Antibody Fv substitutions against ferredoxin:thioredoxin reductase

Target, ferredoxin:thioredoxin reductase: MNDIEDFIQKSADKNGWALQPDETFLKTVKEGLVKNLETYGYYLCPCREGWGNRFKDRDITCPCDYAEADIKESGNCYCGLFLSKEAAAAGKAPQAIPDLRPDEKYPD

Starting Fv: VH: EVKLVESGGGLVQPGGSLSLSCAASGFTFDDYVMTWVRQPPGKALEWLALINSKSYGSTTEYSASVKGRFTISRDNSQSILYLQMNALRAEDSATYYCTRAFIGLISFAYWGQGTTLTVSS VL: DIQMTQSPASLSVSVGETVTITCRATKNVVLGLAWYQQKQGRSPQLLVYAVAPLQDGVPSRFSGSGSGTQFSLRINSLQSEDFGNYYCQHNYRKRFTFGGGTKLEIK

Predicted structure:
């Protein structure tokens, strides 16, 4: 659990993002990341189906390739782990957004 | 307080058309994914369509059962969600619910009271 | 297309019992799994989203669990207000499917 806390905080700091303020939702996403690390060997996004292959899943390894654009547009990433600092400071509830990962990148 | 109120249900003959509306209040309507879900009498829930928020261009997705016959749309200035239903069939008879999507992987946290459509000869 | 199999279809139980409702998907739905309660003549209400978190106002006697393709809703110490229909729902790649439902009846 401490490794996951350090990872998500460092990821947020590096990108200028805030973490999900809802403690229950944040816990669920963290547990999903930990389980994926144990299962696949990398922090596969817990909100998307992956191949289980590090190279094919690179775009959805946390933080995913789509997060920056989604946070800029809507204030939160697809799975809600990361928010813009503005959205977090305003206390805005994160919103559902479309999954912009191209369909051809998903397993058949 | 989040409020969703559907209207426009009624009795329609097969092949007919009907437009449903859902008046939304208590939240910034533009910011949310909105959906329609139906429930035939005594049967399970069925998701029909969604429309993305204004910031994602209000793009739409449809279930296979209604694609090509139903059109979801939104009027962000009046906070109204619409469902235009064409080429109606008996199996479209159901209570239709307006819902607001919730964060992350989409789940449906807020529901209207429903409006009932009956398609019969 | 992804399929959801919900079981049991109906269950007759007494107040105070513990029940478990199961939902199985044909593909890994990851965290895209929710549970709804629908009482007779009313709209559905969200109970559980993202597998485990409870929606605000949902009593702690409800709990969601599961991973991969199999998920459960557990109701401990069933109350009279818990009778009704229960549905699981998944979100997978722009597809949203409800389970067939479980009718929970008083014995």
């Amino acid at each position: 659990m401490n490794d996951i806390e350090d990872f998500i905080q460092k990821s947020a700091d590096k990108n200028g993002w805030a973490l999900q303020p809802d403690e229950t939702f944040l816990k669920t996403v963290k547990e999903g990341l930990v389980k994926n690390l144990e299962t696949y060997g990398y922090y596969l996004c817990p909100c998307r189906e992956g191949w289980g292959n590090r190279f094919k899943d690179r775009d959805i390894t946390c933080p995913c390739d789509y997060a920056e654009a989604d946070i800029k547009e809507s204030g939160n990433c697809y799975c809600g782990l990361f928010l813009s600092k503005e959205a977090a400071a305003a206390g805005k509830a994160p919103q559902a957004i479309p999954d912009l990962r191209p369909d051809e990148k998903y397993p058949d | 307080e989040v409020k969703l109120v559907e209207s426009g249900g009624g009795l329609v003959q097969p092949g007919g058309s009907l437009s449903l509306s859902c008046a939304a209040s208590g939240f910034t309507f533009d910011d949310y994914v909105m959906t329609w879900v139906r429930q035939p009498p005594g049967k399970a829930l069925e998701w029909l369509a969604l429309i993305n928020s204004k910031s994602y261009g209000s793009t739409t997705e449809y279930s296979a059962s209604v694609k090509g016959r139903f059109t979801i749309s939104r009027d962000n200035s009046q906070s109204i969600l619409y469902l235009q239903m064409n080429a109606l069939r008996a199996e479209d008879s159901a209570t239709y619910y307006c819902t607001r999507a919730f964060i992350g992987l989409i789940s449906f946290a807020y529901w209207g009271q429903g409006t009932t459509l009956t398609v019969s000869s | 297309d992804i399929q959801m199999t919900q079981s049991p279809a109906s269950l007759s139980v007494s107040v105070g019992e513990t029940v478990t409702i199961t939902c199985r998907a044909t593909k890994n739905v990851v965290l895209g799994l929710a549970w709804y309660q629908q009482k007779q003549g009313r709209s559905p209400q969200l109970l559980v989203y993202a597998v485990a978190p409870l929606q605000d106002g949902v009593p702690s006697r409800f709990s969601g669990s599961g991973s991969g393709t199999q998920f459960s809703l557990r109701i401990n110490s069933l109350q009279s207000e818990d009778f009704g229909n229960y549905y699981c729902q998944h979100n997978y790649r722009k597809r949203f499917t409800f389970g067939g439902g479980t009718k929970l009846e008083i014995k």

The site ran from the helical residues T24, F25 and T28, across the P46–E49 loop, to the P94–L100 loop, with D70, E73 and Y106 also in contact. Binder residues are marked heavy or light and numbered sequentially along each chain; unmarked residues are the target's. All structures and effects here came from prediction, and real binding may differ. Each step was compared with the reference, the best design up to that point.

The first step, heavy S53T/Y56T with light Y92D, was predicted to impair binding. Heavy Y56 had hydrogen-bonded to D70 and lain against E73, I97, P98 and L100, whereas threonine reached only P98. Light D92 lost the tyrosine's hydrogen bond and packing with E49, and heavy 53 made no lasting contact either way. Removing two rings probably left too much surface uncovered.

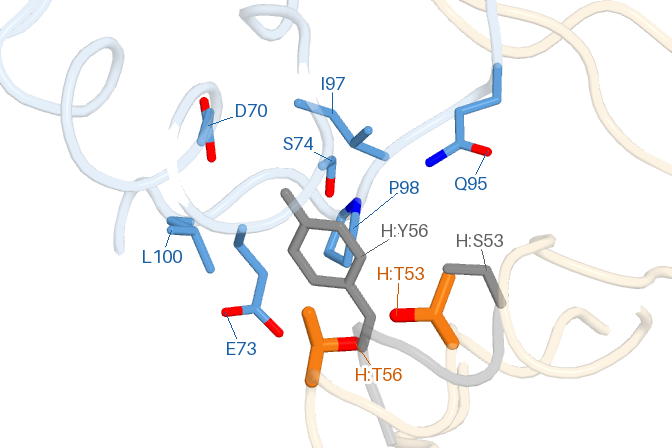
Heavy Y56T/S53T near D70, E73, I97 and P98, with old side chains gray, new ones orange and target residues blue. The close-ups each come from a single predicted structure, whose polar contacts are dashed; the discussion ignores those that don't recur across predictions.

Light V30I/L31F/R93F also impaired predicted binding. Light F31 reached F25, V29 and C79 but gave up the leucine's backbone hydrogen bond to P46, while light I30 largely lost the valine's hold on P46–R48. Light F93 stayed against Y106 without the arginine's bond to the P107 backbone. The extra bulk may have displaced CDR-L1.

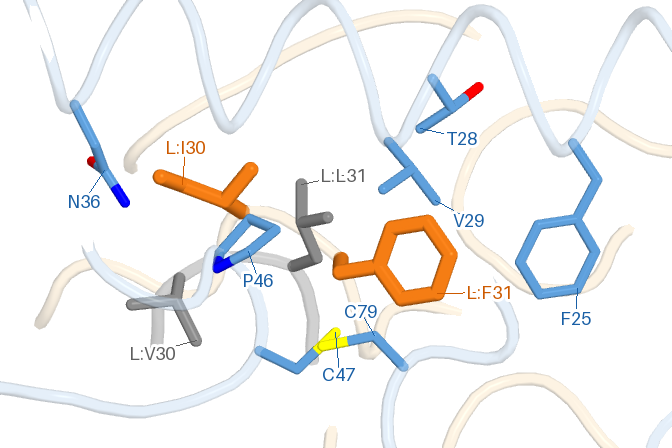
Light L31F/V30I beside F25, T28, V29, P46 and C47.

With heavy D31Q/N52W and light R93Y, binding was again predicted to suffer. Heavy W52 added I97 to its P98 contact, but nearby heavy Y56 lost its bond to D70. Light Y93 kept Y106 and dropped the P107 bond, and heavy 31 still only grazed Q95. The added packing apparently did not repay the lost hydrogen bonds.

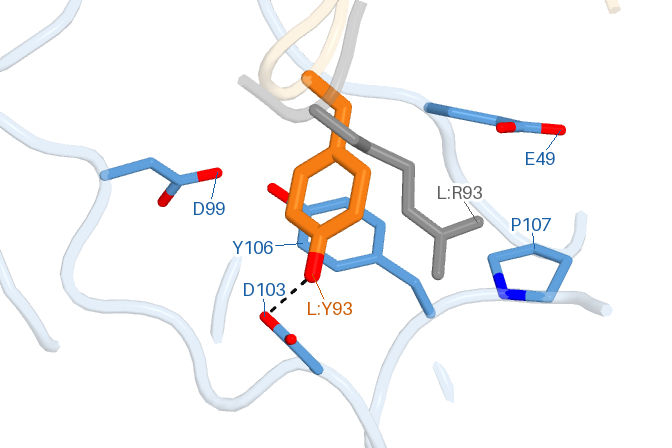
Light R93Y among E49, D103, Y106 and P107.

Heavy I103L/G104Y with light Y92L left predicted binding about the same. Where glycine had made little contact, heavy Y104 hydrogen-bonded to Q20 and packed against F25, C79, G80 and P94. However, heavy L103 left F25, and light L92 touched R48 and E49 without a hydrogen bond, so gains and losses may have cancelled.

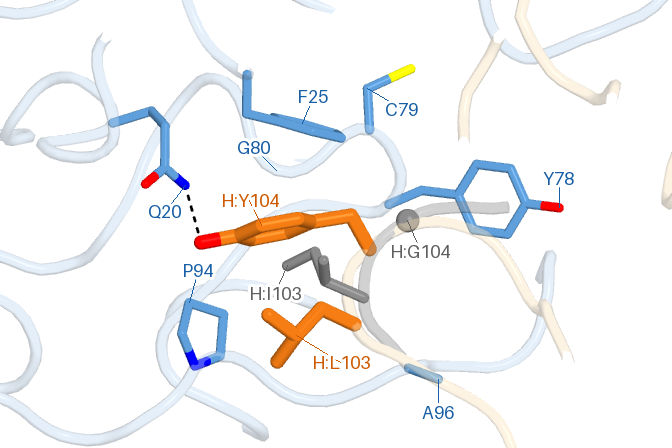
Heavy G104Y/I103L with Q20, F25, C79, G80 and P94.

No real change in binding was predicted for heavy I103Y with light P53V either. Heavy Y103 exchanged F25 and P94 for Y78, light V53 added F25 to its T24 contact, and light S67 lost its bond to K35. Contact was mostly redistributed.

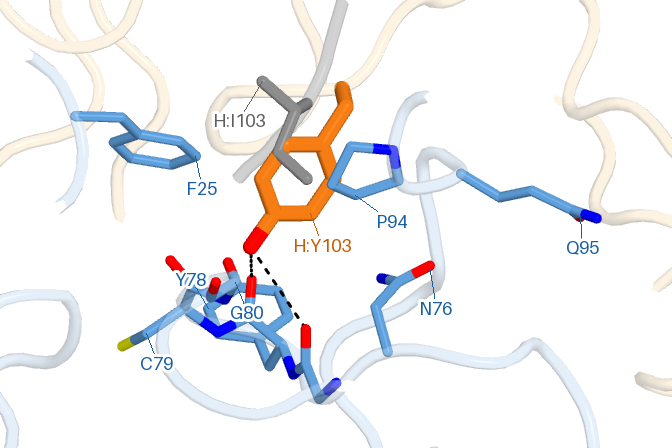
Heavy I103Y near F25, Y78 and P94.

Heavy V33A/N52G with light V30T was predicted to impair binding. The shortened heavy residues no longer reached A96 and P98, respectively, and light T30 kept C47 and R48 but lost P46. Uncovering these small nonpolar surfaces was a plausible cost.

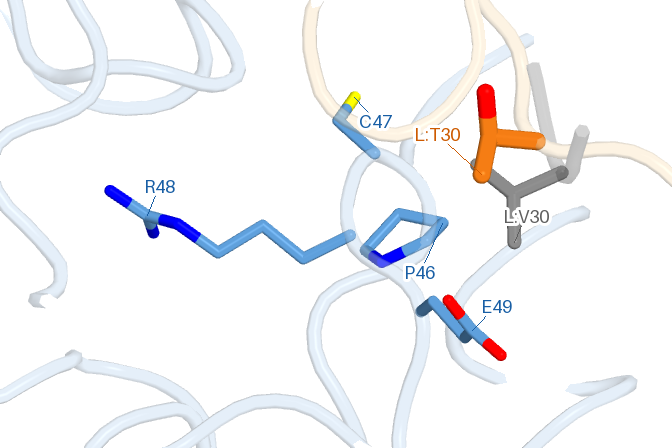
Light V30T against P46, C47 and R48.

Heavy I103F/G104P with light Q55I was predicted to improve binding and became the reference. Heavy F103 retained F25 and P94 and extended to G80 and Q95, while heavy P104 settled against F25. A nonpolar ring suits this patch, and proline may have stiffened CDR-H3. Light 55 remained out of contact, and the heavy V33–A96 contact and light S67–K35 bond were lost. The individual contributions could not be separated.

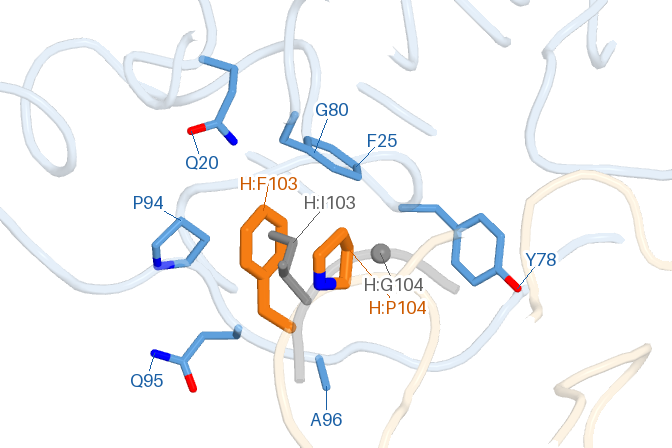
Heavy I103F/G104P beside F25, G80, P94 and Q95.

Predicted binding improved with heavy A109G and light P53I, and both were carried forward. Light I53 touched T24 and F25, as proline had in the reference, and heavy 109 lay off the interface, so direct contacts did not explain the gain. Elsewhere, heavy F103 reached C79, light V30 reached G32 and light N28 bonded to Y40, although light Y92 lost its bond to E49. The loops may have reseated.

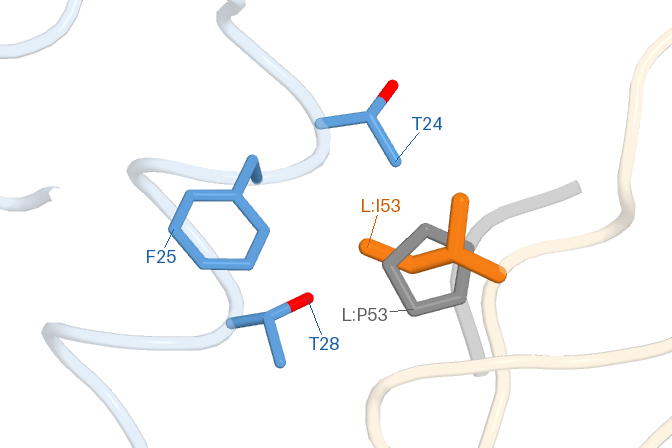
Light P53I facing T24, F25 and T28.

Light V30G/I53V/Y92Q made little difference to predicted binding. Light V53 preserved the T24 and F25 contacts, but light G30 withdrew from G32 and only brushed P46. Light Q92 gave up the tyrosine's bond to the P46 backbone and most of its packing along C47–E49. Those contacts appeared dispensable in this combination.

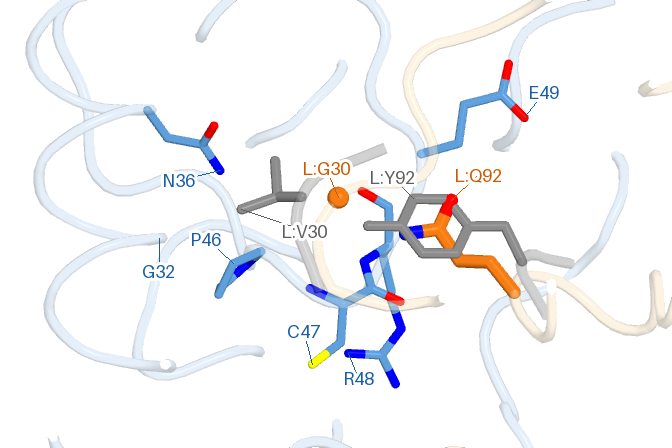
Light Y92Q/V30G around G32 and P46–E49.

Heavy L105D with light N28V/L31V was predicted to impair binding severely. Heavy L105 had packed against C47 and Y78; aspartate offered only a hydrogen bond to Y78. Light V28 lost the Y40 bond, and light V31 lost both V29 and the backbone bond to P46. Placing a charge on a largely nonpolar patch was a likely contributor, though it was never tested alone.

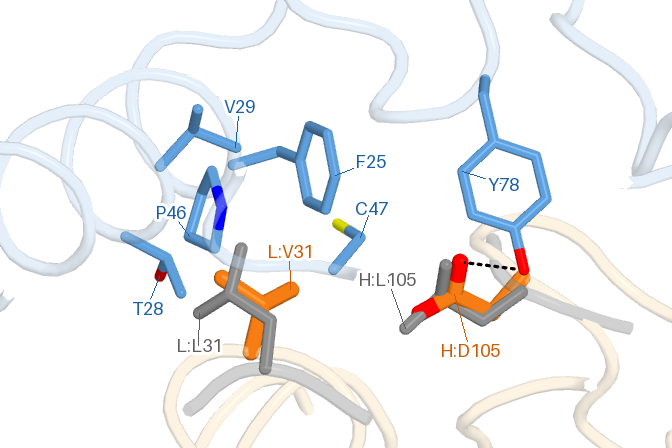
Light L31V and heavy L105D near V29, P46, C47 and Y78.

For light L31I/Y92N/R93K, predicted binding was essentially unchanged. Light I31 also lost V29 and the P46 backbone bond, as did the Y40 bond of light N28, suggesting that these losses alone did not account for the preceding result. Light N92 replaced the ring's contacts with a bond to E49. Light K93 kept Y106 and P107 but shed the salt bridges to E49 and D103, while light K94 picked up D103, perhaps in compensation.

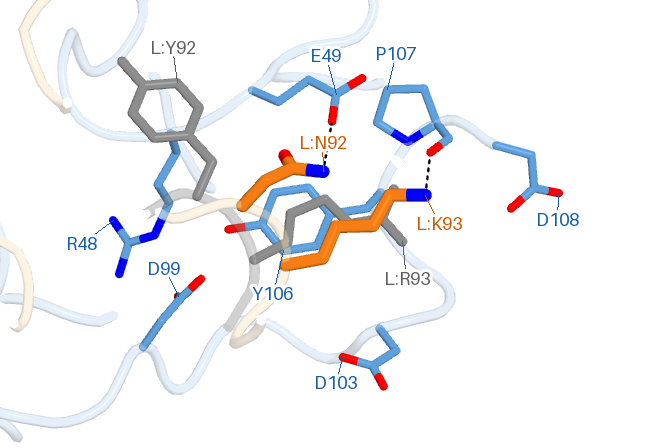
Light R93K/Y92N with E49, D103, Y106 and P107.

The next step, heavy V33I/F102S with light A52K, was predicted to improve binding and replaced the reference. Heavy I33 packed against I97 and P98, where valine had only skimmed A96. Light 52, previously out of contact, formed a salt bridge with E31, and heavy Y56 gained a bond to S74. Heavy 102 stayed marginal. Better nonpolar fit and a new charge pair could both have helped, despite light R93 losing its bridge to D103.

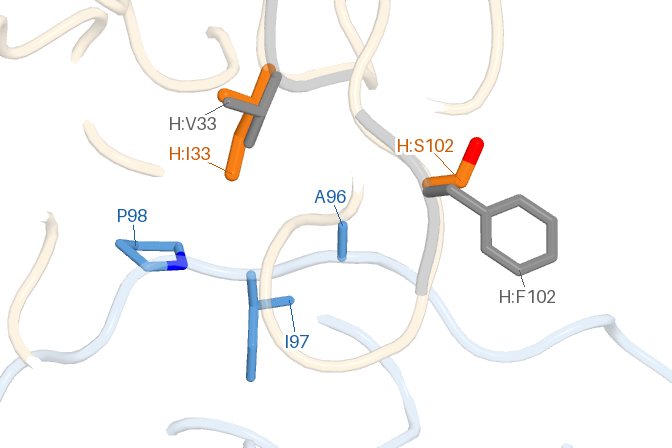
Heavy V33I/F102S beside A96, I97 and P98.

Heavy Y32V/A101I with light N28K impaired binding in the prediction. These positions had only slight contact with Q95, A96 and Y40, respectively, and gained none. Heavy F103, however, lost F25, C79 and G80 as heavy P104 and L105 took up new contacts. The substitutions may have acted indirectly by shifting CDR-H3.

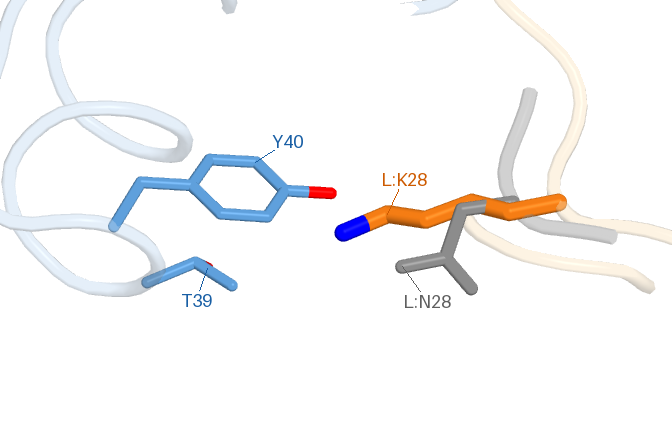
Light N28K near T39 and Y40.

A large impairment of binding was predicted for heavy I33Y with light V30N/I53S. Heavy Y33 added A96, and light N30 traded G32 for a bond to the R48 backbone. Light S53 kept little of the isoleucine's packing on T24, F25 and T28, and light Y92 lost its P46 bond. A small polar residue probably suited that helix face poorly, though crowding by heavy Y33 could also have mattered.

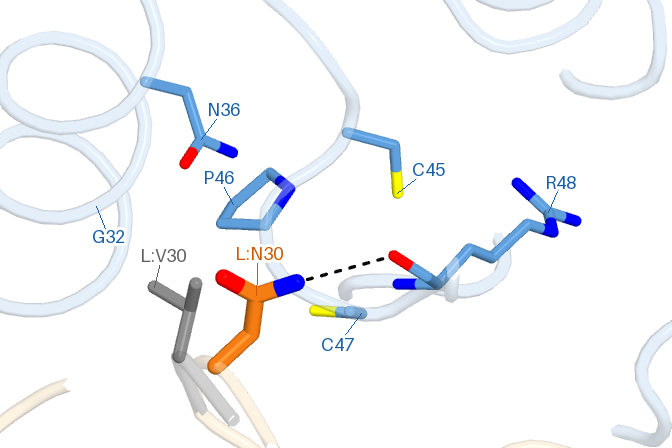
Light V30N beside G32, P46 and R48.

Heavy S55R/Y56F with light Y92P had no clear effect on predicted binding. Heavy F56 lost the bonds to D70 and S74 but kept all the tyrosine's packing, which, set against the earlier threonine, suggested that the ring mattered more than the hydroxyl. Heavy R55 lost the serine's bond to E73 and sat near the like-charged K92. Light P92 retained little contact, while light R93 regained D103.

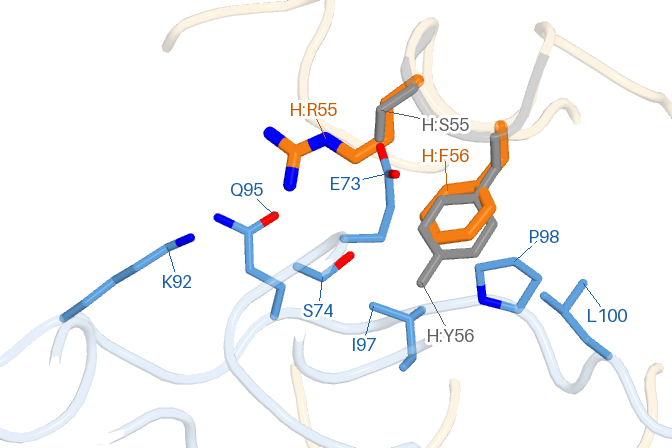
Heavy Y56F/S55R with E73, S74, K92, I97 and P98.

Heavy F103I with light K52A/I53P restored three starting residues and was predicted to impair binding. Heavy I103 lost the ring's packing on F25, C79, G80 and P94, light A52 lost the E31 salt bridge, and light P53 no longer reached T28. This supported the three replaced residues as a group.

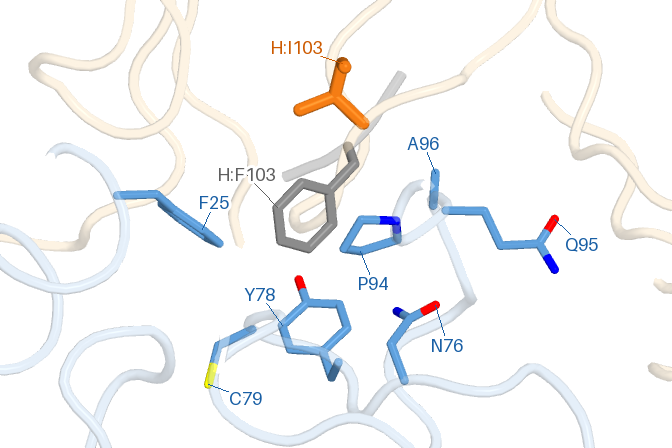
Heavy F103I near F25, C79, P94 and Q95.

The best design was therefore the reference from step twelve, carrying heavy V33I/F102S/I103F/G104P/A109G and light A52K/P53I/Q55I. It was predicted to bind far better than the starting Fv, with a confidently modelled interface.

Final Fv: VH: EVKLVESGGGLVQPGGSLSLSCAASGFTFDDYIMTWVRQPPGKALEWLALINSKSYGSTTEYSASVKGRFTISRDNSQSILYLQMNALRAEDSATYYCTRASFPLISFGYWGQGTTLTVSS VL: DIQMTQSPASLSVSVGETVTITCRATKNVVLGLAWYQQKQGRSPQLLVYAVKILIDGVPSRFSGSGSGTQFSLRINSLQSEDFGNYYCQHNYRKRFTFGGGTKLEIK

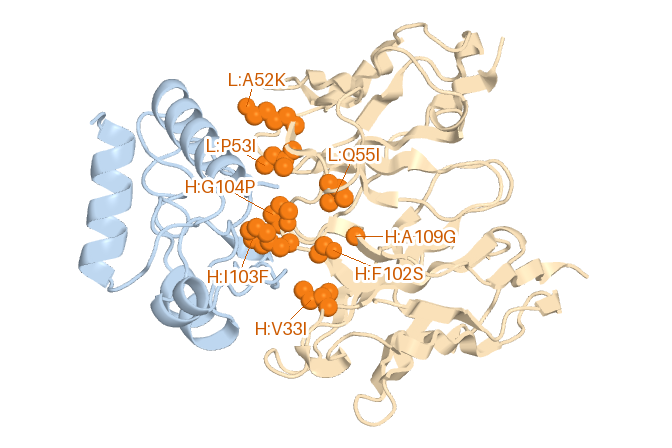
The final complex, with the target pale blue, the binder pale orange and side chains that differ from the start as orange spheres.

Overall, the predictions favored nonpolar coverage around F25 and along P94–L100: phenylalanine at heavy 103 with proline at heavy 104, isoleucine at heavy 33, and an aromatic ring at heavy 56. They also favored leucine at heavy 105 against C47 and Y78, leucine or isoleucine at light 31, and isoleucine or valine at light 53. At the acidic edges, they favored lysine at light 52 for E31 and a basic residue at light 93 near E49. Light 92 tolerated varied uncharged side chains. Since substitutions always came in groups, the warnings are provisional, but the predictions argued against an acid at heavy 105, serine at light 53, aromatics at light 31 or 93, and small side chains at heavy 33, 52 or 56.